# Soluble KIT ligand: nanobody variants

Target, soluble KIT ligand (Listeriaceae): MNVTQKLYISQKECFDTIVSSAIYDVKNATGKTVQRHKLEGHKYQRTMSNGALATTKIVQVKPYELYQFETSSRVNTHTTTYTIKSTSETTCEVTYNELIETEKTLNKMNNIIVGFMFGFFRKKRVKNLLKSIELSVINESKKKQEKSAAKSEQ
Starting nanobody, numbered sequentially along the chain: QVQLQESGGGLVQAGGSLRLSCAASGRTLSDYVLGWFRQAPGTEREFVAAIDWSDIDTYYADSVKGRFTISIDKAKNTVYLQMNSLKPEDTAVYYCAAEGFSLFSGSTAYWGQGTQVTVSS

Structure prediction before any mutation:
């Protein structure tokens, strides 16, 4: 699946938000803080809601342009790529690409049926996910402006 | 973490009706799509119906369209499947499922444990 969304934030702001989310995830999963320049090649595990283990590998990081990771479980390998292209000094386009590889034989209770329920809503949900990057940046900017205004009045 | 629990299954005569419920607990479902899948003995699990929690958009498998209705009650954090004009072919274990997306893990899916529906002729 491939989804492109225009955002009213800069290429740098978009990329920094994605990377910060990844660093946050590593800390939540492992208790360790990984430095931004050491993200590429980093592997870590998390326990899924059903108790199964999943391994995430950060496959490729091209500053401001590309962030790619792969999450593998017994059932799926899910490769996600964010590609960011500047459209102006204050706007960008982000492209979400996913490749999902599933086991051909599915277990009765642990089967994951990729693409059925999710295929009908996936593009819309992904567009909302990408728009959430913009909202996060806007909300952080508002918090900084409010802090600066309050500090100036004191 | 989301936990899903189905209820409302049972034995019913052909042509009858049942209403399945799926109660969700844990985190808020505002960013999830929820749906129903079913599995008869010796078959693969198949899609039945789905609903987007945020805008109430729905989708149905062709085999159930016009007979089944999916709905939600946001106050009760519950998804329903109204099954009318039931056929013996609808006999299966029905599973509730939810999917959400995140920036750092991609898609995440949750499954209930299932509820048996048996339609006798």
């Amino acid at each position: 699946m491939n989804v492109t969304q225009k955002l009213y934030i800069s290429q740098k702001e978009c990329f920094d938000t994605i990377v910060s989310s990844a660093i946050y995830d590593v800390k939540n999963a492992t208790g360790k803080t990984v430095q931004r320049h050491k993200l590429e090649g980093h592997k870590y595990q998390r326990t899924m809601s059903n108790g199964a283990l999943a391994t995430t590998k950060i496959v490729q990081v091209k500053p401001y342009e590309l962030y790619q990771f792969e999450t593998s479980s017994r059932v799926n390998t899910h490769t996600t790529t964010y590609t960011i292209k500047s459209t102006s000094e204050t706007t960008c386009e982000v492209t979400y690409n996913e490749l999902i590889e599933t086991e051909k034989t599915l277990n009765k209770m642990n089967n994951i049926i990729v693409g059925f329920m999710f295929g009908f809503f996936r593009k819309k949900r992904v567009k909302n996910l990408l728009k959430s990057i913009e909202l996060s940046v806007i909300n952080e900017s508002k918090k900084k402006q409010e802090k600066s205004a309050a500090k100036s009045e004191q | 973490q989301v936990q899903l629990q189905e209820s409302g299954g049972g034995l019913v005569q052909a042509g009858g009706s049942l209403r399945l419920s799926c109660a969700a607990s844990g985190r808020t479902l505002s960013d999830y799509v929820l749906g129903w899948f079913r599995q008869a003995p010796g078959t693969e699990r198949e899609f039945v119906a789905a609903i987007d929690w945020s805008d109430i958009d729905t989708y149905y498998a062709d085999s159930v369209k016009g007979r089944f209705t999916i709905s939600i009650d946001k106050a009760k954090n519950t998804v329903y499947l109204q099954m009318n004009s039931l056929k013996p072919e609808d006999t299966a274990v029905y599973y509730c499922a939810a999917e959400g997306f995140s920036l750092f893990s991609g898609s995440t899916a949750y499954w209930g444990q299932g509820t048996q529906v048996t339609v006798s002729s």

Structures and binding effects in this document are inferred by computation; none of them was observed in an experiment.

## CDR3 tip and CDR1

What F104A and S107T, both in CDR3, were predicted to do to binding was strengthen it, by a plain margin over the starting design, the first incumbent. F104 had rested against the target's S21 and D25. A104 sat against S21, A22 and Y67 instead, and its backbone hydrogen-bonded to Y67. S107 had only grazed H78 and R122, whereas T107 hydrogen-bonded to R122. A small side chain may suit the ground around S21 better than a large ring, but the two mutations were not separated. This variant became the incumbent.

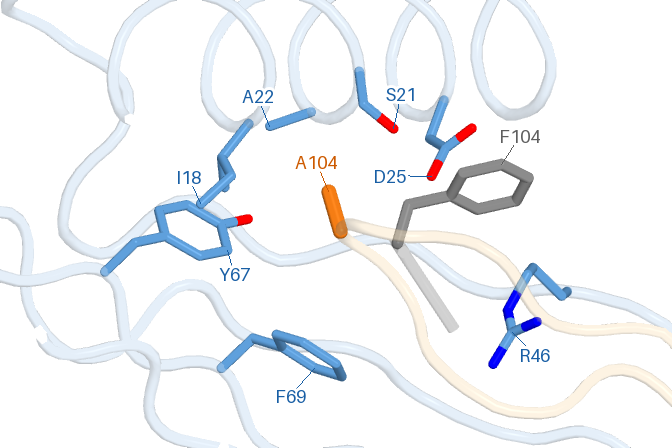
Close-up of F104A, with the old side chain gray, the new one orange and target residues including S21, A22, D25 and Y67 in blue. The close-ups each come from a single predicted structure, whose polar contacts are dashed; the text goes by what most predictions agree on, which may be fewer bonds.

D31N in CDR1 and F101L in CDR3 of the binder: predicted to strengthen binding to the target, and by a large margin. D31 had made only slight contact with the target's R125, while the backbone of N31 hydrogen-bonded to it. F101 had lain across R122, R125, V126 and L129; L101 kept all of these but R122. The binder's E99 also gained a salt bridge with R122, while A104 lost its contacts with Y67. Leucine's flexible, greasy side chain may match V126 and L129 well, though the gain cannot be divided between the mutations. The variant became the new incumbent.

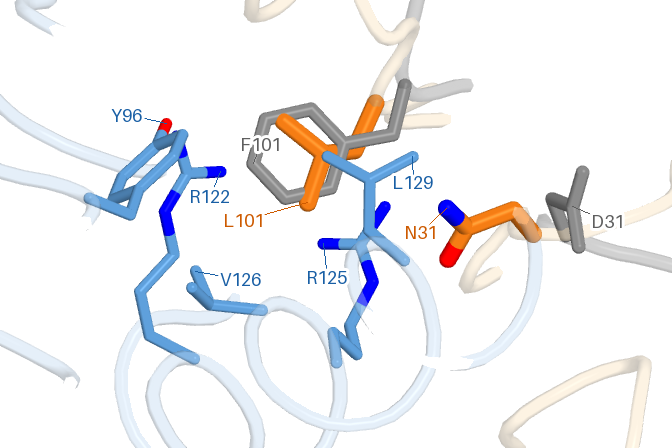
Close-up of D31N and F101L, with target residues R122, R125, V126 and L129 among those drawn.

As long as E99F, S102Y and S105L were included, the binder was expected to underperform the incumbent. E99 had formed salt bridges with the target's R122 and R125, and its side chain had hydrogen-bonded to the backbone of M117. F99 lost all of that, keeping contact with F116 and M117 and a backbone hydrogen bond to R125. S105 had hydrogen-bonded to D25 and Y44; L105 merely leaned on D25 and R46. Position 102 touched the target only lightly before and after. The likeliest cost was the loss of a negative charge facing two arginines, but the three mutations came together. The incumbent stayed.

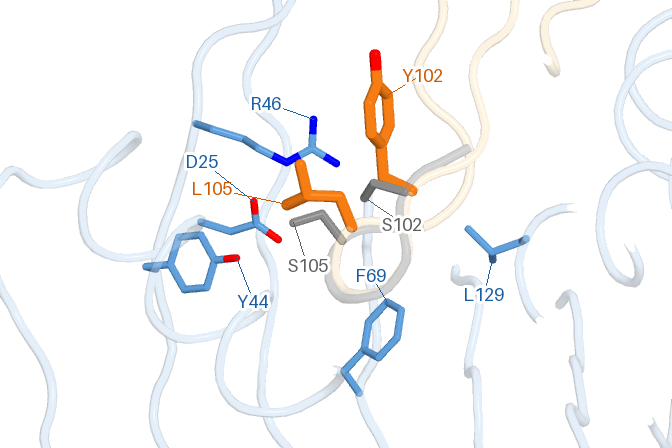
Close-up of S102Y and S105L, with target residues D25, Y44, R46 and L129 among those drawn.

## CDR2 and the CDR3 loop

Modelling suggested that D57G, S102L and T107W together did not affect recognition of the target. D57, in CDR2, had touched the target's F121 and formed a salt bridge with K124; G57 had no steady contact. T107 gave up its contact with F116 and its hydrogen bond to R122. In exchange, W107 spread over H78, V114, G115, R122 and R125 and hydrogen-bonded to E98. Position 102 remained marginal, and E99 lost its salt bridge with R122. The broad surface of tryptophan may have offset the lost polar contacts. The incumbent was kept.

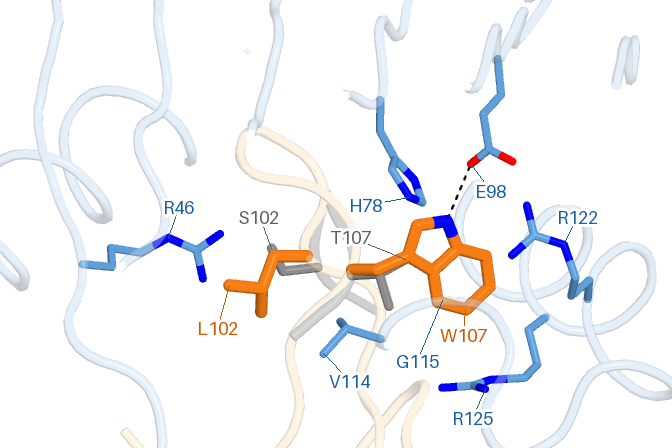
Close-up of S102L and T107W, with target residues H78, E98, V114, G115, R122 and R125 among those drawn.

For the binder in complex with the target, the V33I and D57W variant was predicted to be a strongly affinity-reducing change. V33, in CDR1, had touched the target's F118, F121 and R125, and I33 lost F121. W57 still lay against F121 and K124 but could not form the salt bridge that D57 had made with K124. The binder's D52 also lost its contact with F121 and its own salt bridge with K124. The added bulk may have disturbed this part of the interface, although the share of each mutation is unknown. The incumbent stayed in place.

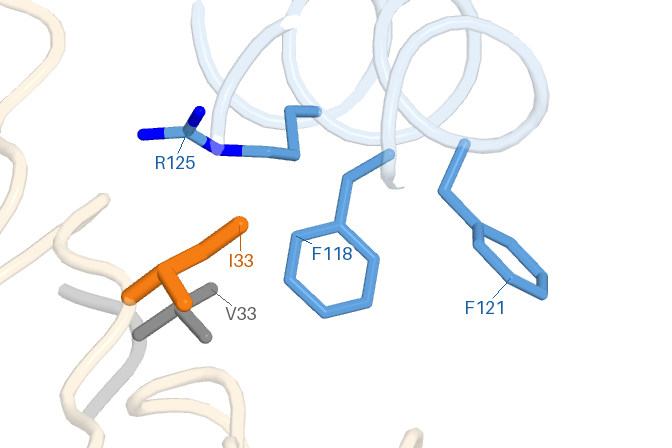
Close-up of V33I, with target residues F118, F121 and R125 drawn.

What L103V and A104W in CDR3 were predicted to do to binding was weaken it. L103 had been surrounded by the target's T17, I18, S21, Y82, L129 and I133. V103 kept only I18, L129 and I133, along with the backbone hydrogen bond to Y82. A104 had sat against S21 and A22, while W104 met S21 and D25. Nearby, the binder's S105 lost its hydrogen bonds to D25 and Y44. Valine is shorter than leucine and probably filled this greasy site less well, but A104W may have contributed too. The incumbent was unchanged.

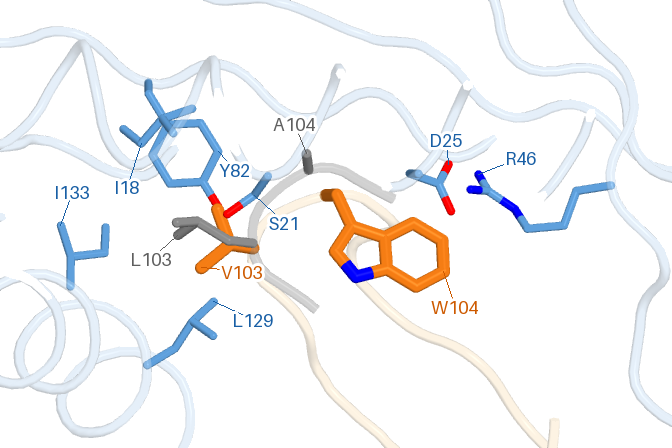
Close-up of L103V and A104W, with target residues I18, S21, D25, Y82, L129 and I133 among those drawn.

L101F and G106Q in the binder's CDR3: predicted to weaken binding to the target. F101 regained contact with the target's R122 while keeping R125, V126 and L129. Q106 replaced a glycine that had only grazed F69; it touched F69 and H78 and hydrogen-bonded to T71, T80 and the backbone of H78. Yet E99 lost its salt bridge with R122, and S105 lost its hydrogen bonds to D25 and Y44. The new contacts apparently did not make up for those losses. The incumbent held.

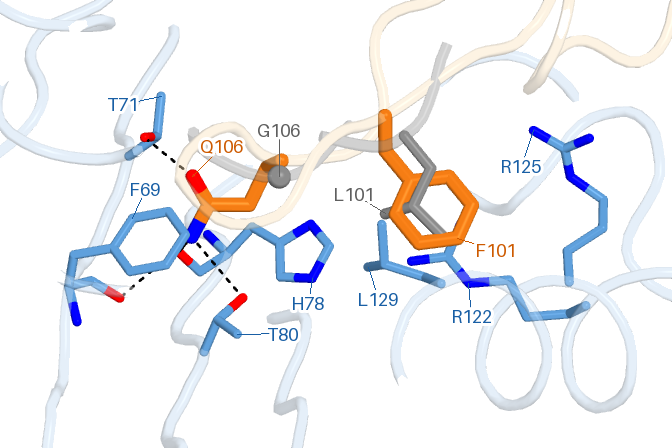
Close-up of L101F and G106Q, with target residues F69, T71, H78, T80, R122 and L129 among those drawn.

## The edges of CDR2 and CDR3

As long as I56G, S102G and A109S were included, the binder was expected to outbind the incumbent by a plain margin. Position 56, in CDR2, had no steady contact with the target as isoleucine or as glycine. Position 102 made only light contact either way, losing its brush with D25. A109 had skimmed the target's M48, S49 and M117, whereas S109 settled against M117, as did the binder's A97. Against this, S105 lost its side-chain hydrogen bonds to D25 and Y44. These modest shifts do not really explain the gain, and no single mutation can be credited. The variant became the incumbent.

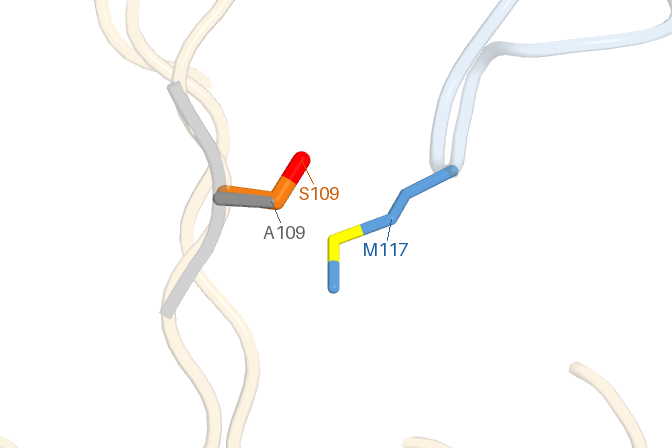
Close-up of A109S, with target residue M117 drawn.

Modelling suggested that E99S, L101I and S105V together strongly hindered recognition of the target. S99 kept the backbone hydrogen bond to R125 and added a side-chain one, but lost the salt bridges with R122 and R125 and the contacts with F116 and M117. I101 touched only R125 and L129, giving up R122 and V126. V105 leaned on D25 and R46 in place of the backbone hydrogen bond to D25 made by S105. Serine carries no charge to replace glutamate's pairing with the two arginines, which probably mattered, though all three positions changed. The incumbent stayed.

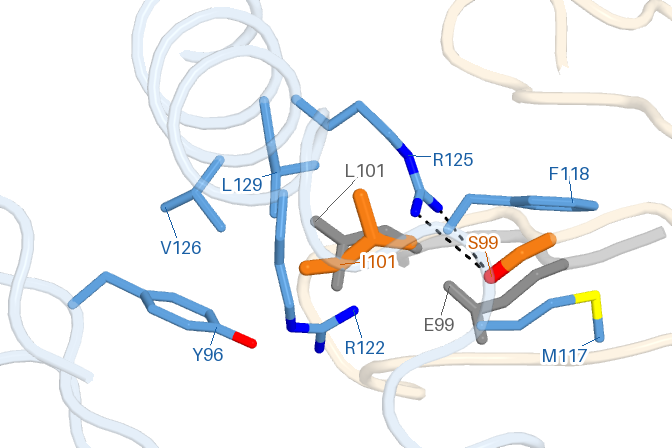
Close-up of E99S and L101I, with target residues M117, F118, R122, R125, V126 and L129 among those drawn.

For the binder in complex with the target, the G100F and T108Y variant was predicted to be an affinity-neutral change. Position 100 only brushed the target's R125, with or without the ring. T108 had lightly touched R46 and M48; Y108 lay firmly against both and hydrogen-bonded to R46. Elsewhere, the side chain of N31 lost its hydrogen bond to the backbone of R125, and A97 moved off F118. Those gains and losses may roughly cancel. The incumbent was retained.

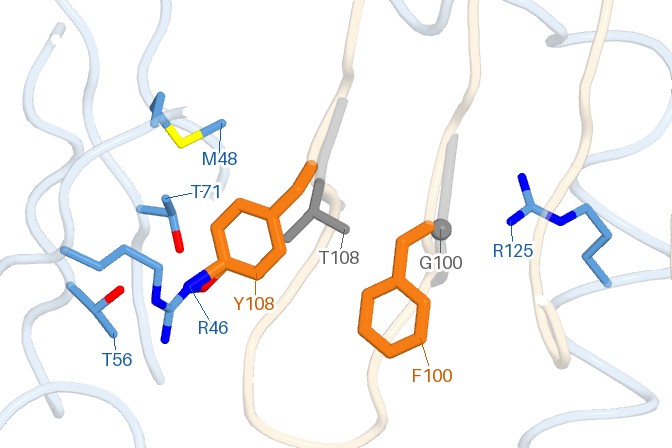
Close-up of G100F and T108Y, with target residues R46, M48 and R125 among those drawn.

## The greasy site and the charged rim

What D57F in CDR2 and L103M in CDR3 were predicted to do to binding was weaken it, by a large margin. F57 touched the target's F120 and F121 but lost the salt bridge that D57 had made with K124. M103 kept T17, I18, S21 and I133 and the backbone hydrogen bond to Y82, but no longer lay against the side of Y82 or L129. The backbone of S105 also switched its hydrogen bond from D25 to T71. Methionine's unbranched chain may fill the greasy site less well than leucine, but the variant does not isolate that effect. The incumbent remained.

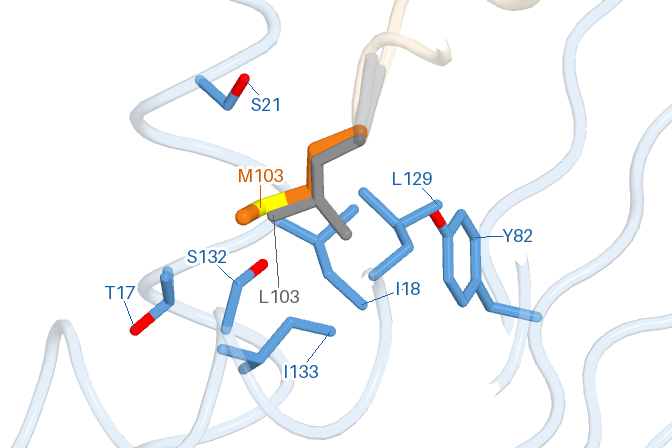
Close-up of L103M, with target residues T17, I18, S21, Y82, L129 and I133 among those drawn.

D55L in CDR2, with L101P and T107G in CDR3 of the binder: predicted to weaken binding to the target by a large margin. D55 had formed a salt bridge with the target's K124, while L55 rested on N128. P101 had no steady contact, losing all four of leucine's neighbors. G107 exchanged threonine's contact with F116 and hydrogen bond to R122 for a backbone hydrogen bond with G115. The whole binder also shifted on the target, and N31 lost its hydrogen bonds to R125. Losing an acid beside a lysine probably hurt, but the shift makes it hard to assign blame. The incumbent stayed.

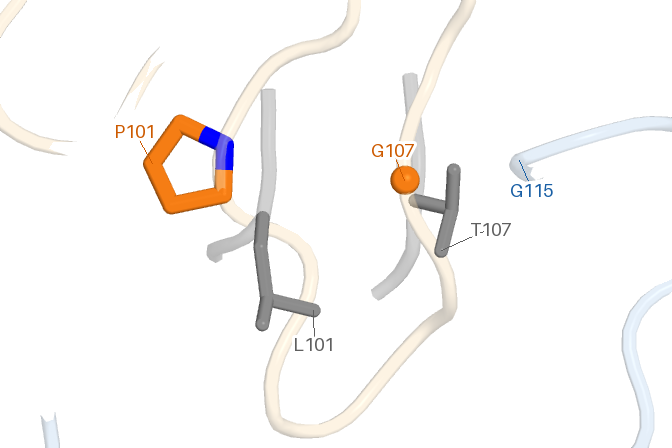
Close-up of L101P and T107G, with the old binder laid onto the new pose and target residue G115 drawn.

As long as T107M and S109E were included, the binder was expected to underperform the incumbent by a wide margin. T107 had touched the target's F116 and hydrogen-bonded to R122; M107 only skimmed R46, H78 and R125. S109 had rested against M117, while E109 moved to M48. D52 lost contact with F121, and E99 lost its salt bridge with R122. Methionine offered neither threonine's hydrogen bond nor the wide contact seen with tryptophan, a plausible part of the cost. The incumbent was kept.

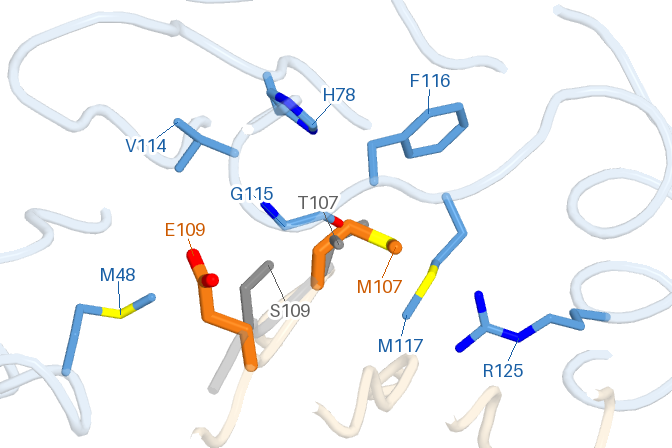
Close-up of T107M and S109E, with target residues M48, H78, F116, M117 and R125 among those drawn.

Modelling suggested that N31D, A104G and T107F together hindered recognition of the target. D31 kept its backbone hydrogen bond to R125 but lost the side-chain hydrogen bonds that N31 had made to that residue. G104 hydrogen-bonded through its backbone to S21 and Y67, without alanine's contact with A22. F107 lay against H78 and R122 but lost the hydrogen bond to R122. S105 gained hydrogen bonds to D25 and R46, while L103 lost T17 and I18. Fewer polar links to the two arginines may explain part of the drop, with no mutation isolated. The incumbent held its place.

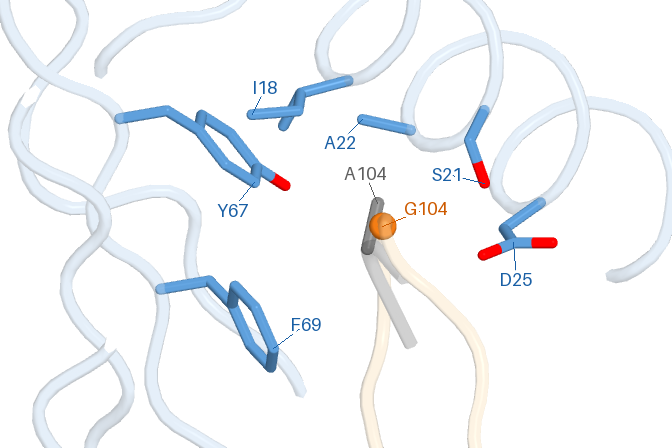
Close-up of A104G, with target residues S21, A22, D25 and Y67 among those drawn.

For the binder in complex with the target, the D52E, G100A and S105P variant was predicted to be a strongly affinity-reducing change. E52 kept the salt bridge with the target's K124 but lost contact with F121. Position 100 still only brushed R125. P105 touched D25 and F69 but lost the backbone hydrogen bond to D25. L103 also came away from T17 and I18. Proline's constrained backbone is poorly suited to hydrogen bonding, which may have contributed alongside D52E. The incumbent was unchanged.

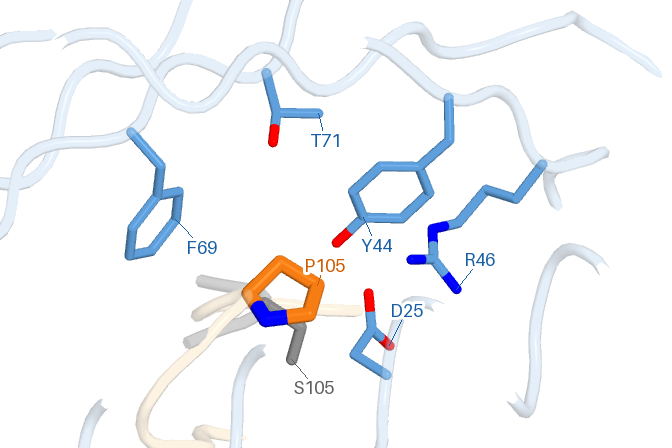
Close-up of S105P, with target residues D25, Y44, R46, F69 and T71 drawn.

What Y32V in CDR1 and G100F in CDR3 were predicted to do to binding was leave it about as it was. Both positions only grazed the target's R125, before and after. N31 lost its side-chain hydrogen bond to the backbone of R125, and A97 left F118, while Y59 gained F121 and T108 hydrogen-bonded to R46. With so little contact at either position, there was probably little to lose. The incumbent stayed.

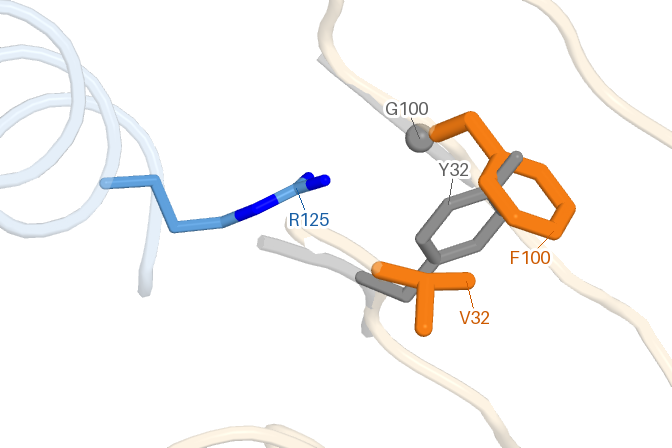
Close-up of Y32V and G100F, with target residue R125 drawn.

## The best design

The overall best was the variant that brought in I56G, S102G and A109S on top of F104A, S107T, D31N and F101L. It was predicted to bind far better than the starting design.

Best nanobody: QVQLQESGGGLVQAGGSLRLSCAASGRTLSNYVLGWFRQAPGTEREFVAAIDWSDGDTYYADSVKGRFTISIDKAKNTVYLQMNSLKPEDTAVYYCAAEGLGLASGTTSYWGQGTQVTVSS

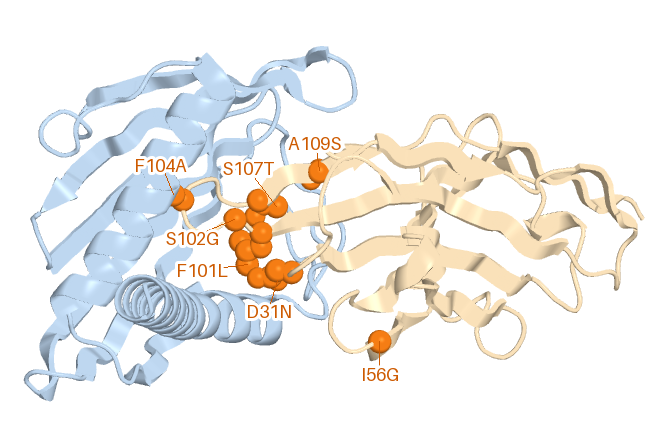
The whole complex, with the target pale blue, the binder pale orange and the side chains that differ from the start shown as orange spheres.

## What this target wants from a binder

The predictions favor acids facing the target's basic residues. E99 met R122 and R125, and both variants that replaced it fared worse. D52 and D55 met K124, and changes at each appeared only in much weaker variants. D57 was less clear: glycine was tolerated in one combination, while tryptophan and phenylalanine appeared in much weaker ones.

They also favor leucine at 103, against the target's I18, L129 and I133, and at 101, against V126 and L129. Every substitute tried for either leucine came in a weaker variant. Alanine suited 104, by S21 and A22, better than the larger or smaller residues tried.

Among polar positions, asparagine at 31 was favored over aspartate beside R125, and serine at 105 over leucine, valine or proline near D25. Threonine at 107 served well by R122; tryptophan held level, while methionine, phenylalanine and glycine came in weaker variants. Positions 32 and 100 seemed permissive, as they hardly met the target.

The things to avoid, on these predictions, are giving up the acid at 99, adding bulk at 104 and putting proline at 101 or 105. Most mutations were tested in company, so each of these lessons is a lean, not a proof.